# Mutating an antibody Fv against phosphoribosyl-ATP pyrophosphatase

The target is phosphoribosyl-ATP pyrophosphatase: MKNFETLFAELSEKAATRPAGSRTVAELESGVHGIGKKVVEEAAEVWMAAEYESDEAAAEEISQLLYHLQVLMLAKGLTLEDVYKHL

The starting Fv, numbered sequentially along each chain: VH: QVQLVQSGAEVKKPGSSVKVSCKASGGITRGFGMSWVRQAPGQGLEYLGWIDYDDGETKYNEKFKGRVTITADKSTSTAYMELSSLRSEDTAVYYCARTFYRFRYKRWFIGYWGQGTMVTVSS VL: DVVMTQSPLSLPVTLGQPASISCRSSQSLVDSNGNTFLYWFQQRPGQSPRRLIYKATSRHSGVPDRFSGSGSGTDFTLKISRVEAEDVGVYYCMQNFEMPWTFGQGTKLEIK

Modelled complex:
């Protein structure tokens, strides 16, 4: 089962190898502004799903928010440790 | 939870107008709107229309074009539905329903319903 | 406008038995990504409508798993695997594919 650490390793690999058709590569190429807009949109999706839909929908949207946060981390050159030390 | 509280029951004469209010608790309006639906006694649900709280865009069921006006006051999180030129067949329970936007689907979805407001049109 | 047609309009069911309600739309309710935009509502006597199913197959929070939705395109079904006394009421489908939204005529479920 994938977790935050293994997802980051996967996305880091995609950022380095840039496979054709990758949505992660396309999002990275949109830059911090484009990625930031996706983070804000997904945070709103988390809220709507959690308040108005279902636990399953909320979990799906949370997973998407985590994905976009990791793409932002890659765009900024942040590591897991950079984030975890503030927890 | 967001609560929707509608104004009280009304009795109206044919030819007059009615304005029903629907207040949402919670105070936040971005990404929200309000739908209005009615139900005549013993009948099914009939969609009247909708308003986007953010920009005031409205869409109406063509059956009611020219008679229904939906408005909102963002500062009070209150939506209004006004139906003019009332007829006896407009006797119904009028519901508001919180409407919310999902970016993933680029579409509006329906949330919680108000308690309903009975409007009786009789001579 | 999208026309929604339900059948049957009246559904007497023996307690504990399954029930099935059909809904048909005059056009596809599926977007270019394969998502379907159809609701099922339950309205118990004297109450406001309650959301049961969204996106044709997804149960809302708090809805018992004996309720299930199926279908895609233009043909949709709500199933109740074992009808209970509290299931009495009127069931509506609604499309949220395009404004203005439209409802089916309703299906009245009764215990016989």
């Amino acid at each position: 089962m994938k977790n935050f650490e293994t997802l980051f390793a996967e996305l880091s690999e995609k950022a380095a190898t840039r496979p054709a058709g990758s949505r992660t590569v396309a999002e990275l190429e949109s830059g911090v502004h484009g990625i930031g807009k996706k983070v804000v949109e997904e945070a709103a999706e988390v809220w709507m799903a959690a308040e108005y839909e279902s636990d399953e929908a909320a979990a799906e949207e949370i997973s998407q928010l985590l994905y976009h946060l990791q793409v932002l981390m890659l765009a900024k050159g942040l590591t897991l440790e950079d984030v975890y030390k503030h927890l | 939870q967001v609560q929707l509280v509608q104004s009280g029951a009304e009795v109206k004469k044919p030819g007059s107008s009615v304005k029903v209010s629907c207040k949402a608790s919670g105070g936040i309006t971005r990404g929200f709107g309000m739908s209005w639906v009615r139900q005549a006694p013993g009948q099914g649900l009939e969609y009247l229309g909708w308003i986007d709280y953010d920009d005031g865009e409205t869409k109406y069921n063509e059956k009611f074009k020219g008679r229904v006006t939906i408005t909102a006051d963002k500062s009070t999180s209150t939506a209004y539905m006004e139906l003019s030129s009332l007829r006896s067949e407009d006797t119904a329970v009028y519901y508001c329903a919180r409407t919310f936007y999902r970016f993933r689907y680029k579409r509006w979805f329906i949330g919680y319903w108000g308690q309903g407001t009975m409007v009786t049109v009789s001579s | 406008d999208v026309v929604m047609t339900q059948s049957p309009l009246s559904l007497p069911v023996t307690l504990g038995q399954p029930a099935s309600i059909s809904c048909r739309s005059s056009q596809s309710l599926v977007d270019s990504n394969g998502n379907t935009f159809l609701y099922w509502f339950q309205q118990r006597p004297g109450q406001s409508p309650r959301r049961l199913i969204y996106k044709a197959t997804s149960r809302h929070s708090g809805v018992p798993d004996r309720f299930s939705g199926s279908g895609s395109g233009t043909d949709f079904t709500l199933k109740i695997s074992r009808v209970e006394a509290e299931d009495v009421g009127v069931y509506y489908c609604m499309q949220n594919f395009e404004m203005p939204w439209t409802f089916g005529q309703g299906t009245k479920l009764e215990i016989k």

All structures and binding effects here are computed, not measured.

## The heavy-chain loops and their neighbors

Heavy-chain Gly31 has no steady contact, Phe100 rests on target Met48 and Tyr52, and Phe103 lies against target Glu41, Ala44 and Glu45. Does Gly31Leu + Phe100Tyr + Phe103Arg sacrifice binding strength?

No, predicted strength improves greatly, and this mutant becomes the parent sequence. Leu31 reaches target Met48, Arg103 forms a salt bridge with target Glu41, and both Tyr100 and light-chain Tyr54 gain hydrogen bonds to target Glu53. Added packing and polar bonding may both help, but the credit cannot be divided.

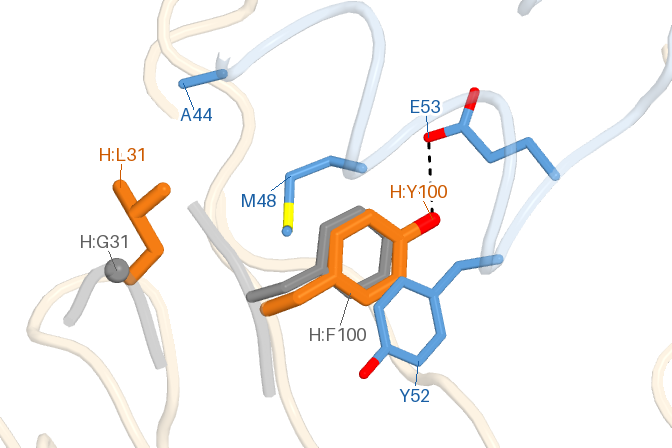
Heavy-chain Phe100Tyr and Gly31Leu near target Met48, Tyr52 and Glu53, with old side chains gray, new ones orange and target residues blue. Here and below, any dashes link polar atoms that lie close in one sampled model; the discussion ignores those that don't recur across predictions.

Heavy-chain Tyr100 touches target Met48, Tyr52 and Glu53, while heavy-chain Arg104 pairs with target Glu42 and Glu61. Up, down or flat: how does Tyr100Trp + Arg104Tyr affect predicted binding?

Sharply down, with no reliable bound structure. Lost charge or added bulk could be responsible.

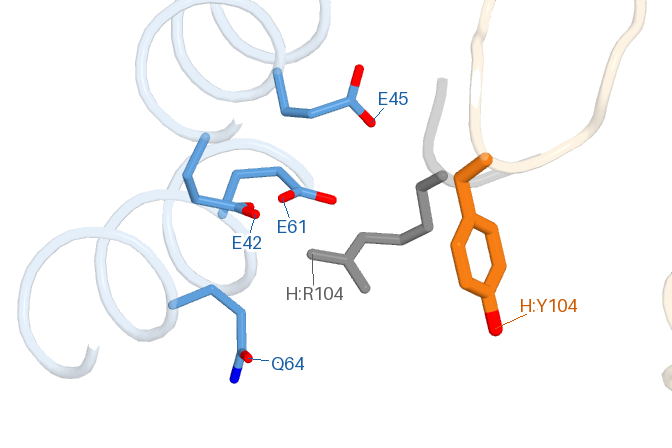
Heavy-chain Arg104Tyr, overlaid on the parent's pose, near target Glu42, Glu45 and Glu61.

Heavy-chain Tyr101 grazes target Met48, Arg103 pairs with target Glu41, and Tyr105 has no lasting contact. Is Tyr101Arg + Arg103Gly + Tyr105Thr predicted to be the better binder?

No, predicted worse. Arg101 and Thr105 add no contacts, and Gly103 keeps only a backbone hydrogen bond to target Glu45. Leaving target Glu41 uncovered is a plausible cost.

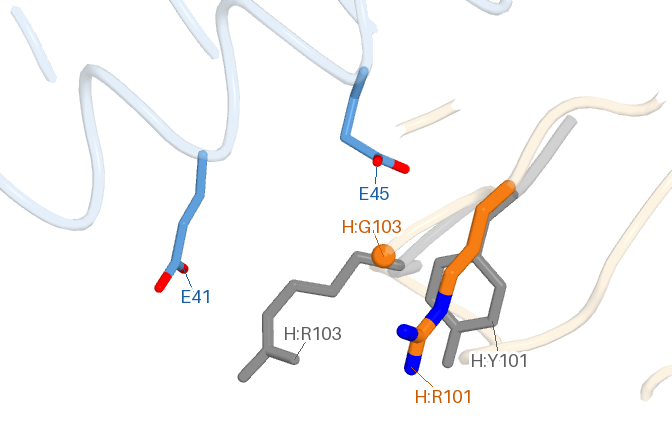
Heavy-chain Arg103Gly and Tyr101Arg with target Glu41 and Glu45.

Heavy-chain Arg104 bridges target Glu42 and Glu61, and light-chain Ser61 bonds backbone to backbone with target Glu53. Does Arg104Lys + Ser61Leu sacrifice binding strength?

Yes, predicted strength is sacrificed. Leu61 preserves the backbone bond, while Lys104 pairs with target Glu60 and Glu61, leaving Glu42. Arginine's broad charged tip may span this site better, although the leucine could also contribute.

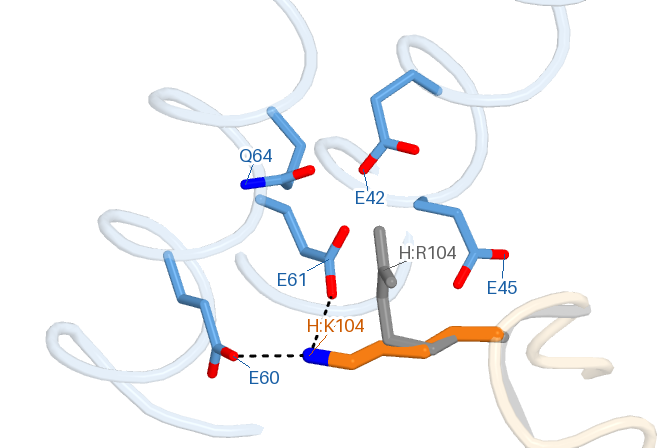
Heavy-chain Arg104Lys among target Glu42, Glu60 and Glu61.

Heavy-chain Tyr100 lies against target Met48 and Tyr52 and hydrogen-bonds to Glu53. Does Tyr100Arg send predicted binding up, down or nowhere?

Far down, and the complex cannot be modelled with confidence. Even on an acidic target, this spot seems to need a ring more than a positive charge.

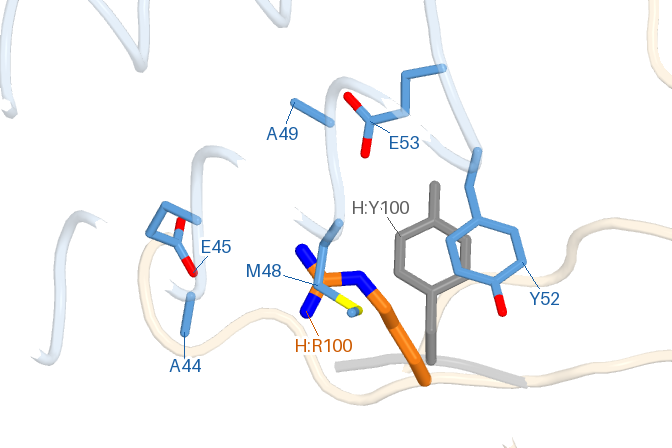
Heavy-chain Tyr100Arg, overlaid on the parent's pose, near target Met48, Tyr52 and Glu53.

Heavy-chain Phe32 covers target Trp47, Met48 and Tyr52. Heavy-chain Arg102 pairs with target Glu45, Glu53 and Glu61, and heavy-chain Tyr112 contacts target Glu51 and Tyr52. Is Phe32Asn + Arg102Gln + Tyr112Arg predicted to bind better?

No, predicted far worse, with no dependable placement on the target. Aromatic packing and a well-paired charge are removed together, and either loss could matter.

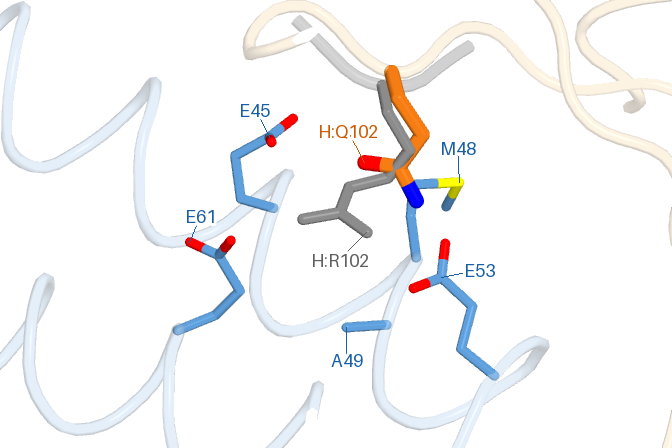
Heavy-chain Arg102Gln, overlaid on the parent's pose, near target Glu45, Glu53 and Glu61.

Heavy-chain Arg103 holds a salt bridge to target Glu41. Does Arg103Phe, restoring the starting residue, sacrifice binding strength?

No, predicted strength improves, and the mutation is carried forward. Phe103 lies against target Glu41 and Glu45 and retains the backbone bond. Glutamates have hydrocarbon stems, and covering them may be worth more here than pairing with a charge. The first mutant probably gained despite its arginine.

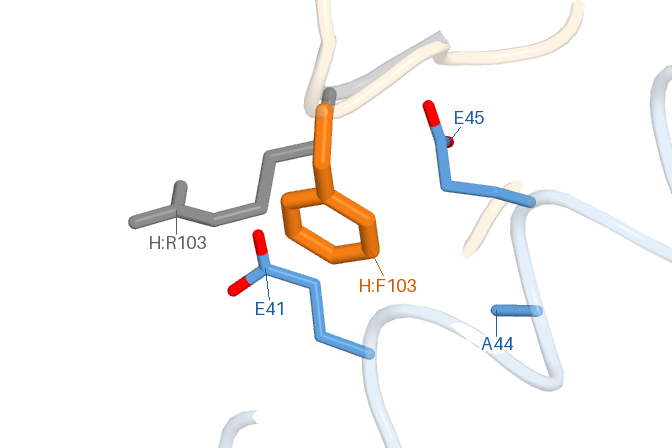
Heavy-chain Arg103Phe beside target Glu41, Ala44 and Glu45.

## Around target Tyr52 and Glu53

Heavy-chain Phe32 sits on target Trp47, Met48 and Tyr52, while light-chain His60 hydrogen-bonds to that tyrosine's backbone. Up, down or flat: what does Phe32Leu + His60Phe do to predicted binding?

Up, making this the parent sequence. Leu32 only brushes the target, but Phe60 settles against target Glu53, whose backbone gains another bond from light-chain Ser61. Target Tyr52 gains contact with heavy-chain Val2 and loses its hydrogen bond to heavy-chain Arg98. The benefit may come from this repacking, though neither mutation is tested alone.

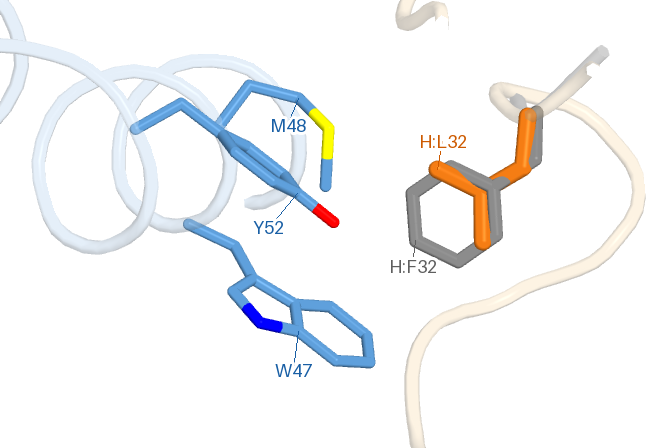
Heavy-chain Phe32Leu beside target Trp47, Met48 and Tyr52.

Heavy-chain Gly27 makes no steady contact. Is Gly27His predicted to be the better binder?

No, predicted comparable, so glycine stays. Histidine also fails to engage the target, which probably explains the indifference.

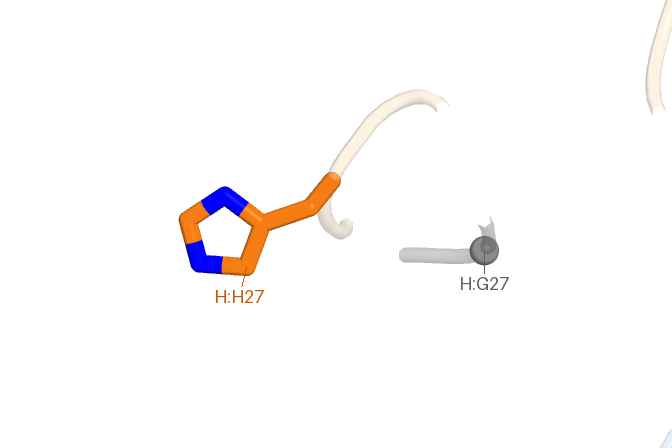
Heavy-chain Gly27His, with the parent overlaid on the mutant's pose and no target residue near enough to draw.

Heavy-chain Ile28 now has no stable contact, whereas Tyr100 engages target Met48, Tyr52 and Glu53. Does Ile28Met + Tyr100Ile sacrifice binding strength?

Yes, predicted strength falls steeply, and the bound arrangement is uncertain. Position 100 is the likelier cause, since branched isoleucine offers neither a flat ring nor a side-chain hydrogen bond.

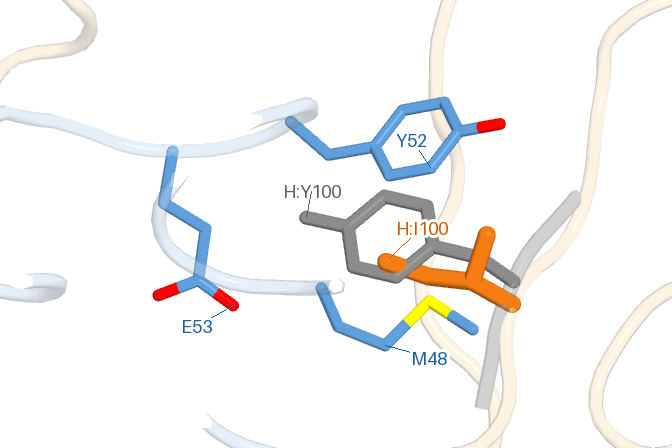
Heavy-chain Tyr100Ile with target Met48, Tyr52 and Glu53.

Light-chain Tyr54 leans on target Glu53 and hydrogen-bonds to it. Is predicted binding up, down or flat with Tyr54Lys?

Down. Lys54 keeps contact and even forms a salt bridge with that glutamate. The bridge may not repay the cost of immobilizing a flexible lysine and stripping away its water.

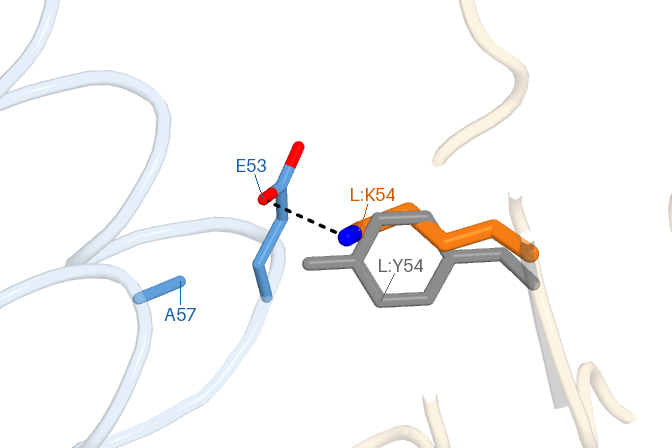
Light-chain Tyr54Lys near target Glu53 and Ala57.

## CDR-H3 and the loops flanking it

Heavy-chain Leu31 touches target Ala44 and Met48, Tyr100 bonds to target Glu53, and Phe103 covers target Glu41 and Glu45. Is Leu31Gly + Tyr100Phe + Phe103Arg predicted to bind better?

No, predicted much worse. Gly31 loses contact, Phe100 keeps its packing without the hydrogen bond, and Arg103 touches target Glu41 without a salt bridge. These losses probably accumulate.

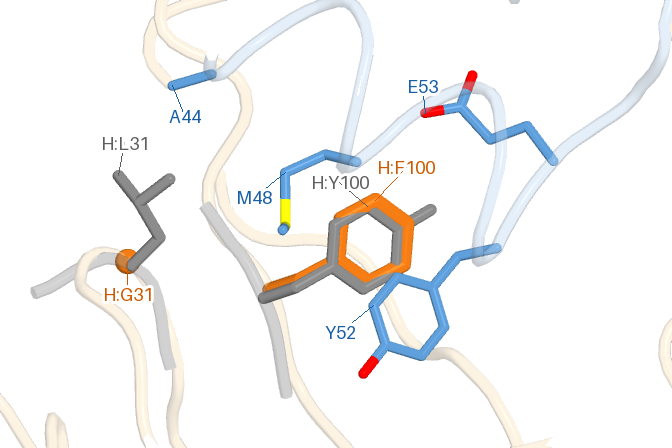
Heavy-chain Tyr100Phe and Leu31Gly near target Ala44, Met48, Tyr52 and Glu53.

Heavy-chain Phe103 covers target Glu41 and Glu45, heavy-chain Arg104 bridges target Glu42 and Glu61, and light-chain Phe60 meets target Glu53. Does Phe103Ile + Arg104Gly + Phe60Leu sacrifice binding strength?

Yes, predicted strength drops. Positions 103 and 104 keep their backbone bonds to target Glu45, but Ile103 covers only target Glu41 and Gly104 forms no salt bridges. Leu60 still meets target Glu53, though light-chain Ser61 loses its extra bond. The missing charge is one likely cause among several.

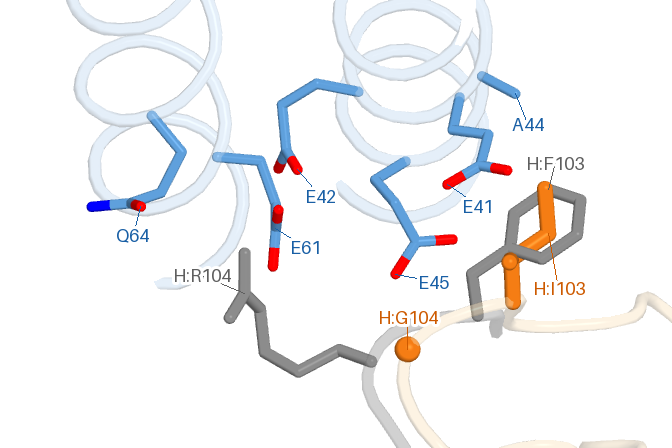
Heavy-chain Phe103Ile and Arg104Gly near target Glu41, Glu42, Glu45 and Glu61.

Heavy-chain Tyr100 still contacts target Met48, Tyr52 and Glu53. Up, down or flat: how does Tyr100Trp alone affect predicted binding?

Flat, so tyrosine stays. Tryptophan reproduces the packing and the hydrogen bond, and heavy-chain Arg102 gains packing against target Glu53. Meanwhile, heavy-chain Val2 leaves target Tyr52, and heavy-chain Tyr112 and light-chain Arg51 lose bonds to the target's backbone. Either hydrogen-bonding ring seems acceptable, which implicates Arg104Tyr in the earlier double mutant, although its parent sequence differs.

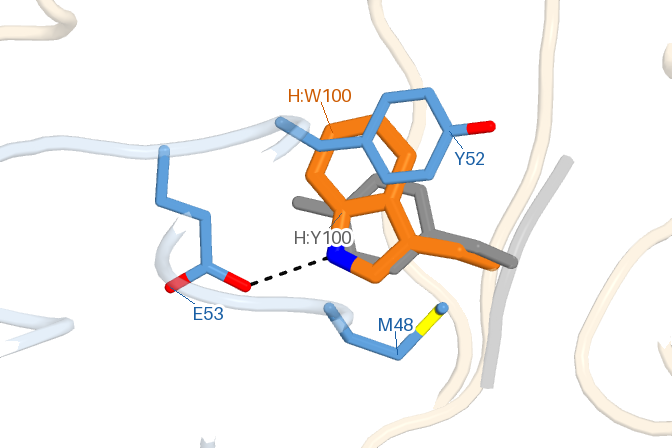
Heavy-chain Tyr100Trp against target Met48, Tyr52 and Glu53.

Heavy-chain Leu32 skims target Met48 and Tyr52. Is Leu32Met predicted to be the better binder?

No, predicted comparable, and leucine is retained. Met32 gains contact with target Tyr52 as heavy-chain Val2 loses it, perhaps an even trade.

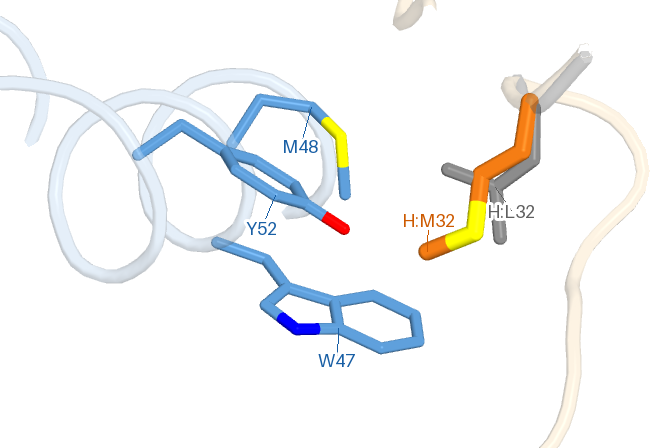
Heavy-chain Leu32Met beside target Trp47, Met48 and Tyr52.

Heavy-chain Arg102 forms salt bridges with target Glu45, Glu53 and Glu61. Does Arg102Tyr sacrifice binding strength?

Yes, the predicted loss is large, and no convincing complex emerges. A neutral ring presumably cannot replace the charge that offsets these clustered acids.

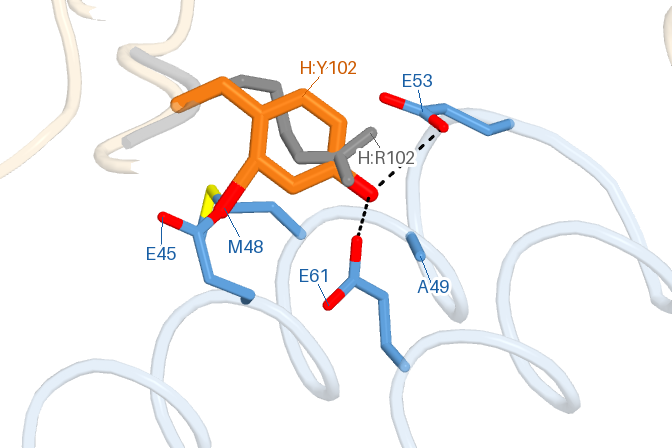
Heavy-chain Arg102Tyr, overlaid on the parent's pose, among target Glu45, Glu53 and Glu61.

## The whole interface

The best design carries heavy-chain Gly31Leu + Phe32Leu + Phe100Tyr and light-chain His60Phe, and is predicted to bind far better than the start.

Its sequence: VH: QVQLVQSGAEVKKPGSSVKVSCKASGGITRLLGMSWVRQAPGQGLEYLGWIDYDDGETKYNEKFKGRVTITADKSTSTAYMELSSLRSEDTAVYYCARTYYRFRYKRWFIGYWGQGTMVTVSS VL: DVVMTQSPLSLPVTLGQPASISCRSSQSLVDSNGNTFLYWFQQRPGQSPRRLIYKATSRFSGVPDRFSGSGSGTDFTLKISRVEAEDVGVYYCMQNFEMPWTFGQGTKLEIK

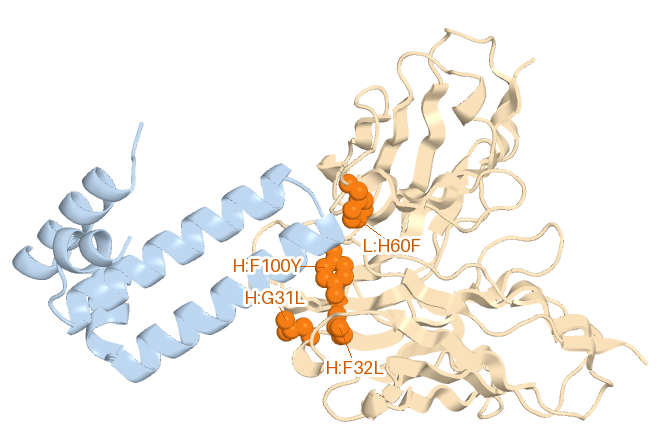
The final complex, with the target pale blue, the binder pale orange and side chains that differ from the start as orange spheres.

The predictions favor an interface carried by heavy-chain CDR-H3. Position 100 suits a hydrogen-bonding ring, tyrosine or tryptophan, against target Met48, Tyr52 and Glu53. Heavy-chain 102 favors arginine among the glutamates, as does 104 on less direct evidence, while 103 prefers phenylalanine to arginine.

Around that loop, they favor light-chain Tyr54 and, from combined mutations only, heavy-chain Leu31 and light-chain Phe60. Heavy-chain 32 accepts leucine or methionine. They argue against removing the paired arginines, and against adding positive charge simply because the target is acidic: at heavy-chain 100 and 103 and light-chain 54, an aromatic ring is predicted to serve better.